# Changes to a minibinder against tick peptide-methionine (S)-S-oxide reductase

The target was peptide-methionine (S)-S-oxide reductase from Ixodidae.

Target sequence: MILVPRGAVRLRPGVVRTRVGYTGGTTKDPTYRNLGDHTETVQLDYDPTKTDYKTLLDMFWGFHDPTACHKRQYMSAIFYHDKEQKAAAEESLKQQQKKIGKPVATKIMAAGTFYDAEDYHQKYLLRRNAALCESLKKAGLKNFKESHVAARLNGYCCGGGSLANFEAEREKLGLTDVQAVLVRQCMRS

Starting binder: METEEERWRRKRRQRLLLMVLYFALYSYLREKGIDPTIKELRIIMHPIAKEMVRRGIIDKDVLDEL

Backbone model:
């Protein structure tokens, strides 16, 4: 994973650009079918006023299995651009290793030339699923409210509320019929 | 028919797709002033990822790694 702060362009929140490509090797002009000694990875450009390197590293650990041992082309890796990023990546790896009972296999390497993946591969990963990505963005806020609802439903199921209070809140919380059935079942058991 | 090398490349694509979608969700929620946890992101993504499995976009074992 390559993290690039875009401080000069502050019109977009958080992660402003995502690209897939190949880096960390010595061969020239790698392709999806011939990676050489490069690693397939993502480059994230981010707005440092909306998020930071440490936070994105924490998310990196949560979005894949860093204990899996894969060949160089598919390994877990962090590619740093400067000494500050190197130190932050090393500290983040230390903290992640403390949390996980298995050896963390992630490599920390200096960033080199980043070769963009072929347009068809970019389309598959970033553009082919554009409608799904937009659906994900719209659903993200709704599902975040449902996550808060899950914590409140645990309160009802643990005897913190009544069925009458649940029915009164149900429409306000935007619960689906399936979620309501599950809560009612949980409150009766 | 699918070689072992082709299967590894396909699984890598699927893992990268999930990672990209998780970062997109994170970025969107941050834009809305929400600071989600990893657990909250997984709860939100789970029904979407299950639909991706149903449609054959990702394999079930790739989803189950999380």
């Amino acid at each position: 994973m390559i993290l690039v702060p875009r401080g000069a362009v502050r019109l977009r929140p958080g992660v402003v650009r995502t690209r897939v490509g190949y880096t960390g090797g010595t061969t020239k002009d790698p392709t999806y079918r011939n990676l050489g000694d490069h690693t397939e990875t993502v480059q994230l450009d981010y707005d440092p006023t909306k998020t930071d390197y440490k936070t994105l590293l924490d998310m990196f650990w949560g979005f894949h299995d860093p204990t899996a041992c894969h060949k160089r082309q598919y390994m877990s890796a962090i590619f740093y651009h400067d000494k500050e990023q190197k130190a932050a990546a090393e500290e983040s790896l230390k903290q992640q290793q403390k949390k996980i009972g298995k050896p963390v296999a992630t490599k920390i390497m200096a960033a080199g030339t980043f070769y963009d993946a072929e347009d068809y591969h970019q389309k598959y990963l970033l553009r082919r699923n554009a409608a799904l990505c937009e659906s994900l963005k719209k659903a993200g806020l709704k599902n975040f409210k449902e996550s808060h609802v899950a914590a409140r439903l645990n309160g009802y199921c643990c005897g913190g509320g009544s069925l009458a209070n649940f029915e009164a809140e149900r429409e306000k919380l935007g619960l689906t019929d399936v979620q309501a059935v599950l809560v009612r079942q949980c409150m009766r058991s | 028919m699918e070689t072992e090398e082709e299967r590894w490349r396909r699984k890598r694509r699927q893992r990268l797709l999930l990672m990209v979608l998780y970062f997109a969700l994170y970025s969107y929620l941050r834009e809305k002033g929400i600071d989600p946890t990893i657990k909250e992101l997984r709860i939100i993504m789970h029904p979407i990822a299950k639909e991706m499995v149903r449609r054959g976009i990702i394999d079930k074992d790739v989803l189950d790694e999380l």

All structures and binding outcomes here were computed predictions, and none was measured.

## E65→A

Binder E65, in helix 3, had no lasting contact with the target. Incorporating E65→A was predicted to reduce affinity. Alanine made no contact either, while binder R9 gained target Y74 and binder L21 lost target C133. These distant differences did not clearly explain the decline.

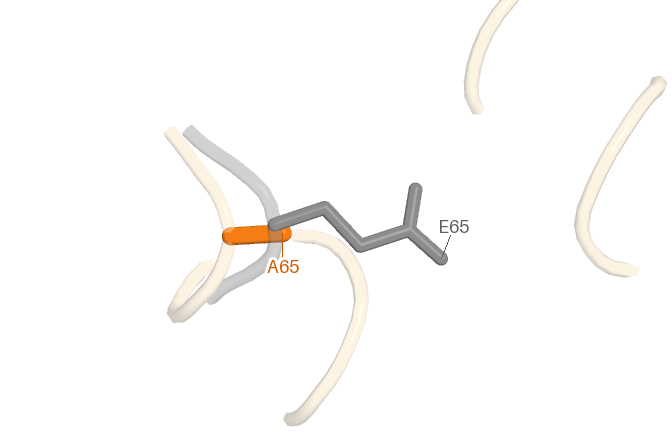
E65→A, with the old side chain gray and the new one orange; target residues, blue in close-ups, were too distant to draw here. Throughout, dashed lines are the polar contacts of just the one model drawn; some don't hold up in repeat predictions, and the text doesn't count them.

## L16→F

Binder L16, in helix 1, lay against target E40 and L125. Next to the running best, the L16→F variant was predicted to bind worse. The ring met target V20, E40, T41 and V42, but the binder shifted and its R12 lost a hydrogen bond to the target E40 backbone. The extra bulk may have displaced neighboring interactions.

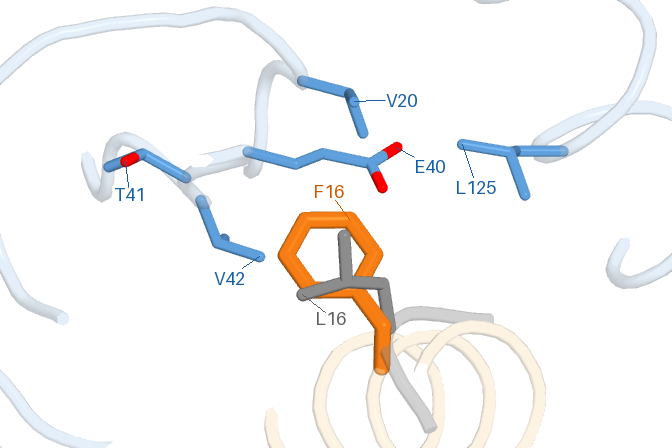
L16→F beside target V20, E40, T41, V42 and L125.

## F23→M

Binder F23, in helix 1, nestled among target M1, L44, L56, M59 and F63. As far as predicted binding went, F23→M was detrimental. Methionine kept target L44 and M59 and added T18, but lost M1, L56 and F63. A slim, flexible chain probably filled this hydrophobic patch less well than a broad ring.

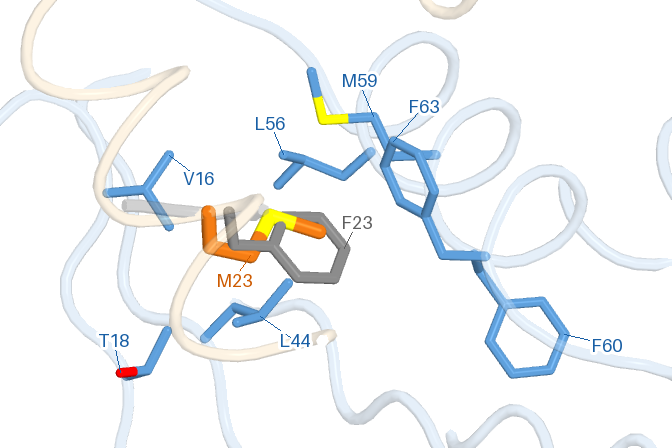
F23→M among target T18, L44, L56, M59 and F63.

## L16→R

This design put arginine in place of binder L16, the helix 1 leucine touching target E40 and L125. The binder with L16→R was expected to bind far less avidly than the running best. It could not be placed reliably on the target, so its contacts were unknown. Despite the nearby acid, the site may have been too cramped and nonpolar for a long, charged side chain.

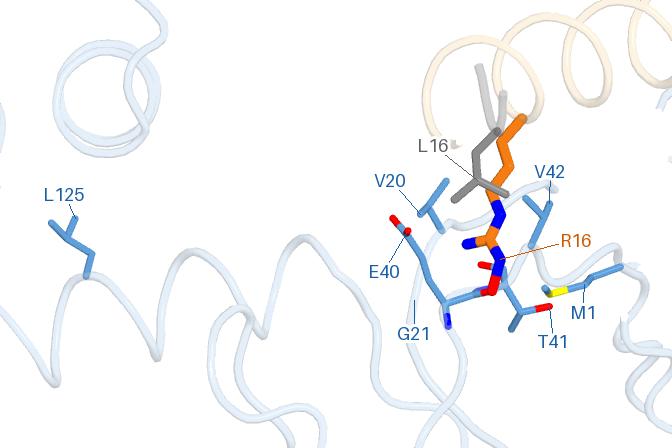
L16→R with target M1, V20, E40, V42 and L125.

## L25→F

Binder L25, in helix 1, had no consistent target partner. The affinity prediction for L25→F was a decline from the running best. Phenylalanine found no partner either, and the binder moved. Its R13 gained a salt bridge to target E40, but its Y26 lost a hydrogen bond to target T51 and its M52 left target L132. The larger residue may have acted indirectly, by altering how the helices sat.

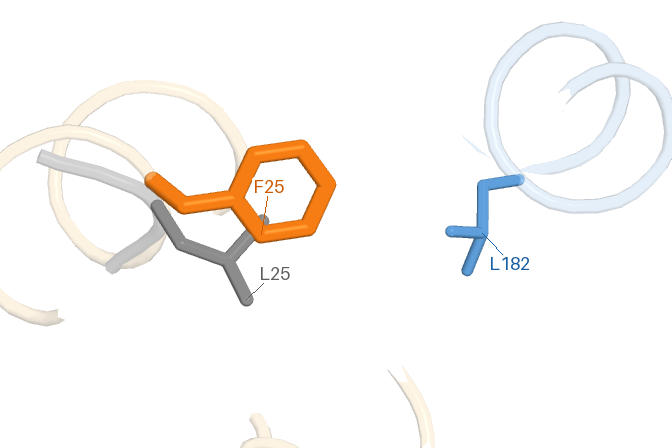
L25→F near target L182, with the old binder superimposed on the new pose.

## V20→A

Binder V20, in helix 1, rested on target T18. In the V20→A variant, predicted recognition of the target was about the same. Alanine only grazed T18, and as the binder shifted, its L21 traded target C133 for L132 and its Y28 left target K137. Valine's extra methyl groups apparently contributed little. The starting binder remained the running best.

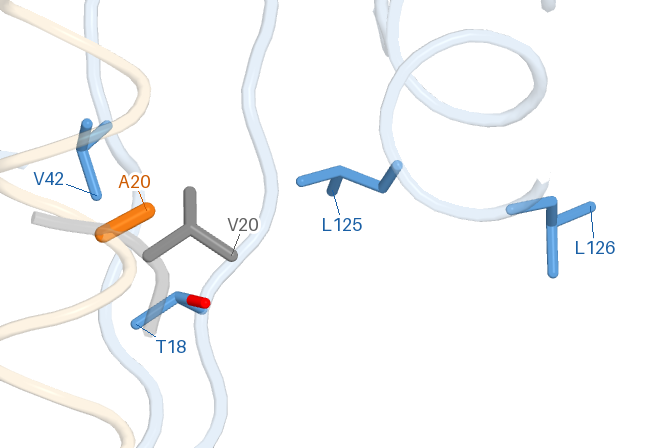
V20→A with target T18, V42, L125 and L126.

## I34→W

Binder I34, in the loop after helix 1, touched target F144. Incorporating I34→W lowered the computed affinity. Tryptophan held no stable contact, although binder V20 picked up target V42. The bulky indole probably could not settle where the compact isoleucine had fitted.

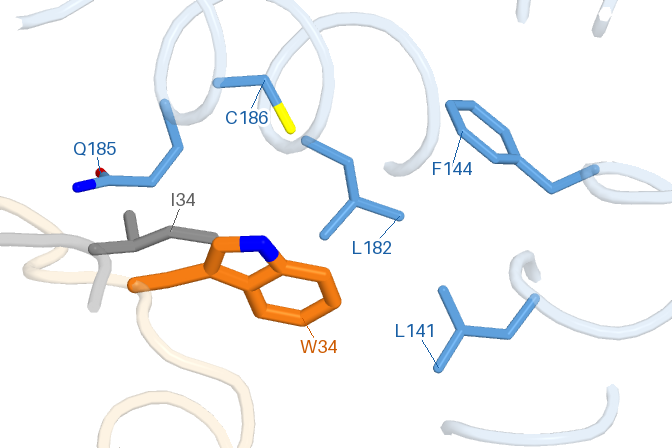
I34→W with target L141, F144, L182, Q185 and C186.

## I57→E

Binder I57, in the loop before helix 3, did not steadily engage the target. Next to the running best, the I57→E variant was predicted to bind better. Glutamate formed a salt bridge with target R128, and the binder repositioned: its R13 paired with target E40, its L17 met target Y124 and its V20 met target V42. Giving an unused position a complementary charge plausibly favored this arrangement. This design became the running best, and I57→E was carried forward.

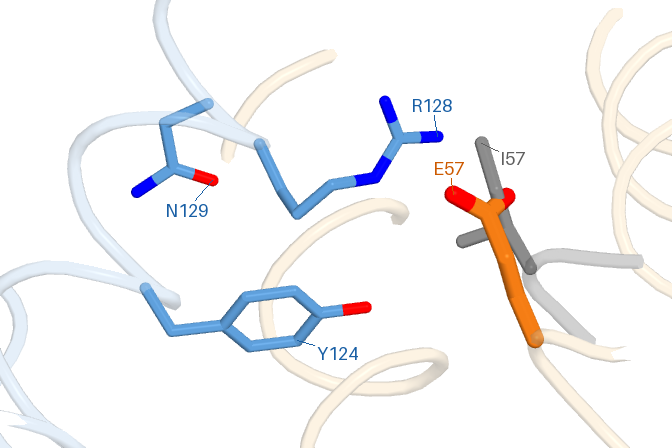
I57→E beside target Y124, R128 and N129.

## R42→N

Binder R42, in helix 2, lay against target G62 and hydrogen-bonded to its backbone. For modelled binding, R42→N was strongly detrimental. Asparagine made no lasting contact, and in the shifted complex binder S27, Y28 and I43 lost packing against target V15, L141 and L182, respectively. Asparagine can donate hydrogen bonds, but was probably too short to reach this backbone.

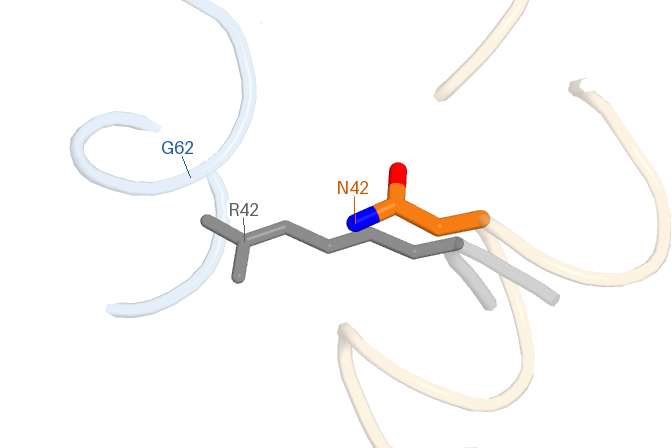
R42→N near target G62.

## L25→F in the I57→E background

In the running best, binder L25 now touched target L136. The binder with L25→F was expected to bind less avidly than the running best. The ring reached target C133, L136 and L141, but the binder moved, its R13 losing packing on target H121 and its L17 exchanging target Y124 and R128 for L126. In both backgrounds, added bulk here seemed to disturb the overall fit, whether or not the ring touched the target.

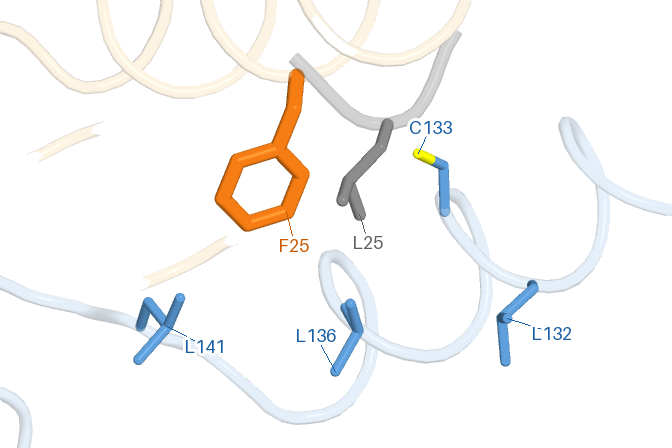
L25→F among target L132, C133, L136 and L141.

## R13→I

Binder R13, in helix 1, lay along target Y32 and H121, hydrogen-bonded to H121 and formed a salt bridge with target E40. The affinity prediction for R13→I was a steep decline from the running best. Isoleucine still touched all three residues but could make neither polar interaction, which suggested that packing alone was insufficient here.

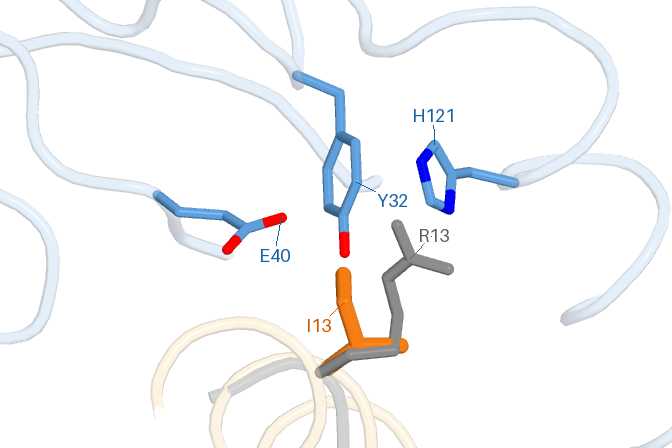
R13→I beside target Y32, E40 and H121.

## A24→D

Binder A24, in helix 1, only brushed target N129 and L132. In the A24→D variant, predicted recognition of the target was better. Aspartate hydrogen-bonded to target T18. The binder resettled, bringing its M19 onto target M1 while its L17 left target R128 and its L21 left target L132. A short acceptor probably suited the threonine hydroxyl, though the repositioning may also have helped. A24→D was carried forward with I57→E in the new running best.

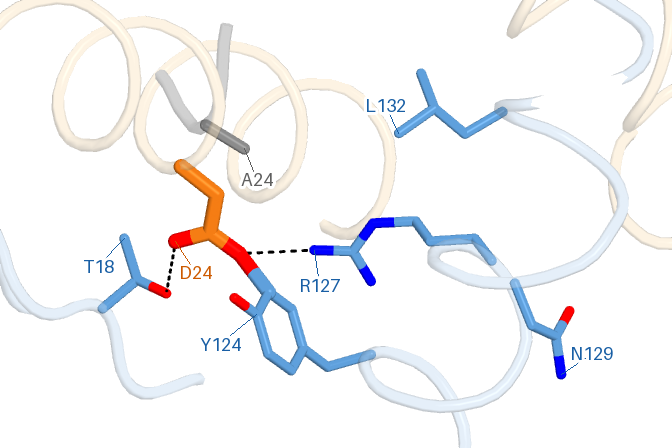
A24→D with target T18, Y124, R127, N129 and L132.

## R9→M

Binder R9, in helix 1, contacted target Y32, R33 and Y74, with its positive charge close to that of R33. Incorporating R9→M was predicted to weaken binding. Methionine retained only target Y32. The binder shifted, and its R12 lost packing on target M1 and E40 and a hydrogen bond to the target Y74 backbone. These losses apparently outweighed any relief from charge repulsion.

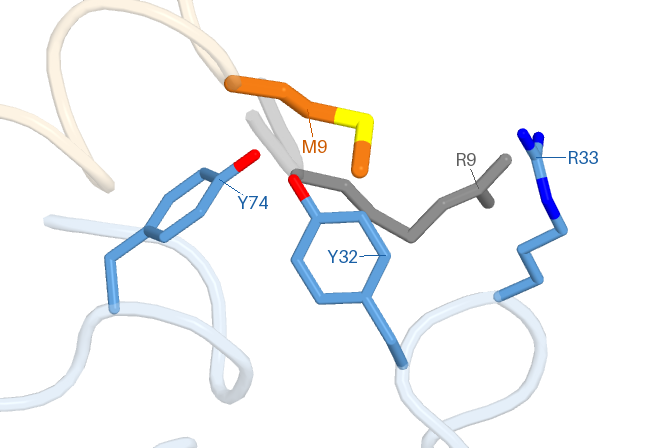
R9→M beside target Y32, R33 and Y74.

## R13→E

Binder R13 now touched target V20 and Y32, hydrogen-bonded to target Y22 and still paired with target E40. Next to the running best, the R13→E variant was predicted to bind far worse. Glutamate contacted only target Y32, with a hydrogen bond, and in the altered pose binder R12 lost its bond to the target M75 backbone. As with isoleucine, the missing salt bridge was a likely cause, perhaps compounded here by repulsion from target E40.

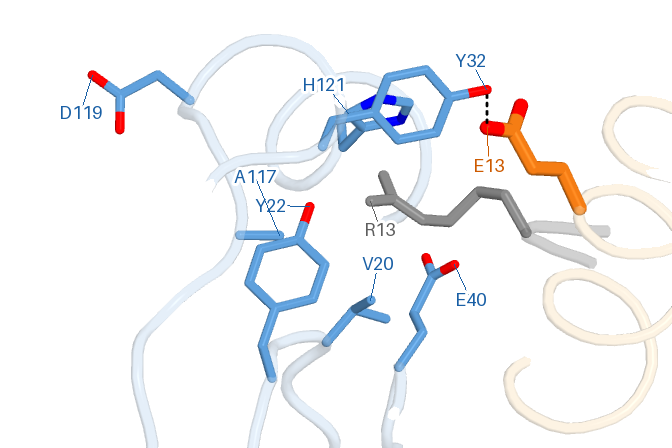
R13→E with target V20, Y22, Y32, E40 and H121.

## L41→F

Binder L41, in helix 2, made only glancing contact with target M59. As far as computed binding went, L41→F was highly detrimental. The ring reached target F63, but the binder moved. Its W8 swapped target H70 for K71, and its R12 left target M1 and traded a backbone hydrogen bond to target E40 for a salt bridge. The ring may have acted as a wedge, unsettling contacts along helix 1.

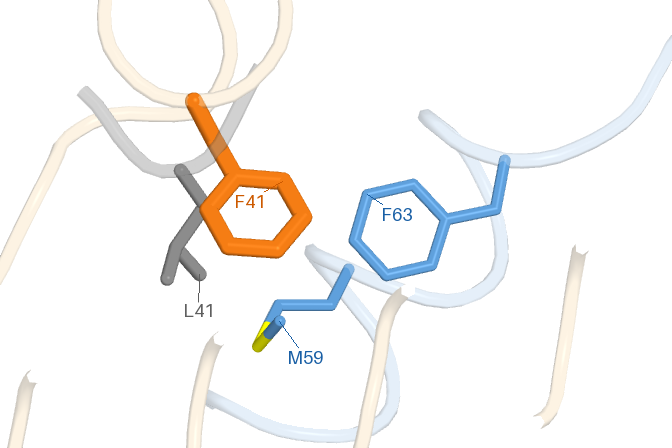
L41→F beside target M59 and F63.

## Overall best: A24→D with I57→E

The best design carried A24→D and I57→E. It was predicted to bind far better than the starting binder, with a confidently modelled interface.

Final binder: METEEERWRRKRRQRLLLMVLYFDLYSYLREKGIDPTIKELRIIMHPIAKEMVRRGEIDKDVLDEL

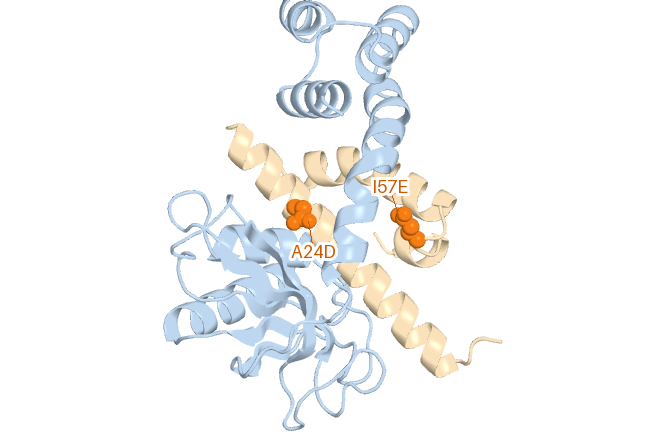
The final complex, with the target pale blue, the binder pale orange and the side chains from A24→D and I57→E as orange spheres.

## What this target wants from a binder

The predictions favored a long helix 1 with arginines near its start: binder R13 paired with target E40, and binder R9 lay against target Y32 and Y74. Further along, they favored leucine at binder position 16, an aromatic ring at 23 against target L44, L56 and M59, and aspartate at 24 for target T18. Binder R12, Y26, S27 and R30 added hydrogen bonds, mostly to the target backbone, but were never varied. Position 20 tolerated alanine in the starting binder.

Beyond helix 1, the predictions favored isoleucine at binder position 34, a long donor at 42 for the target G62 backbone, and glutamate at 57, although its salt bridge to target R128 was not among the final contacts.

They disfavored removing the arginines at binder positions 9, 13 and 42, placing arginine at 16, and putting larger aromatics at 16, 25, 34 or 41, even where the ring gained local contacts.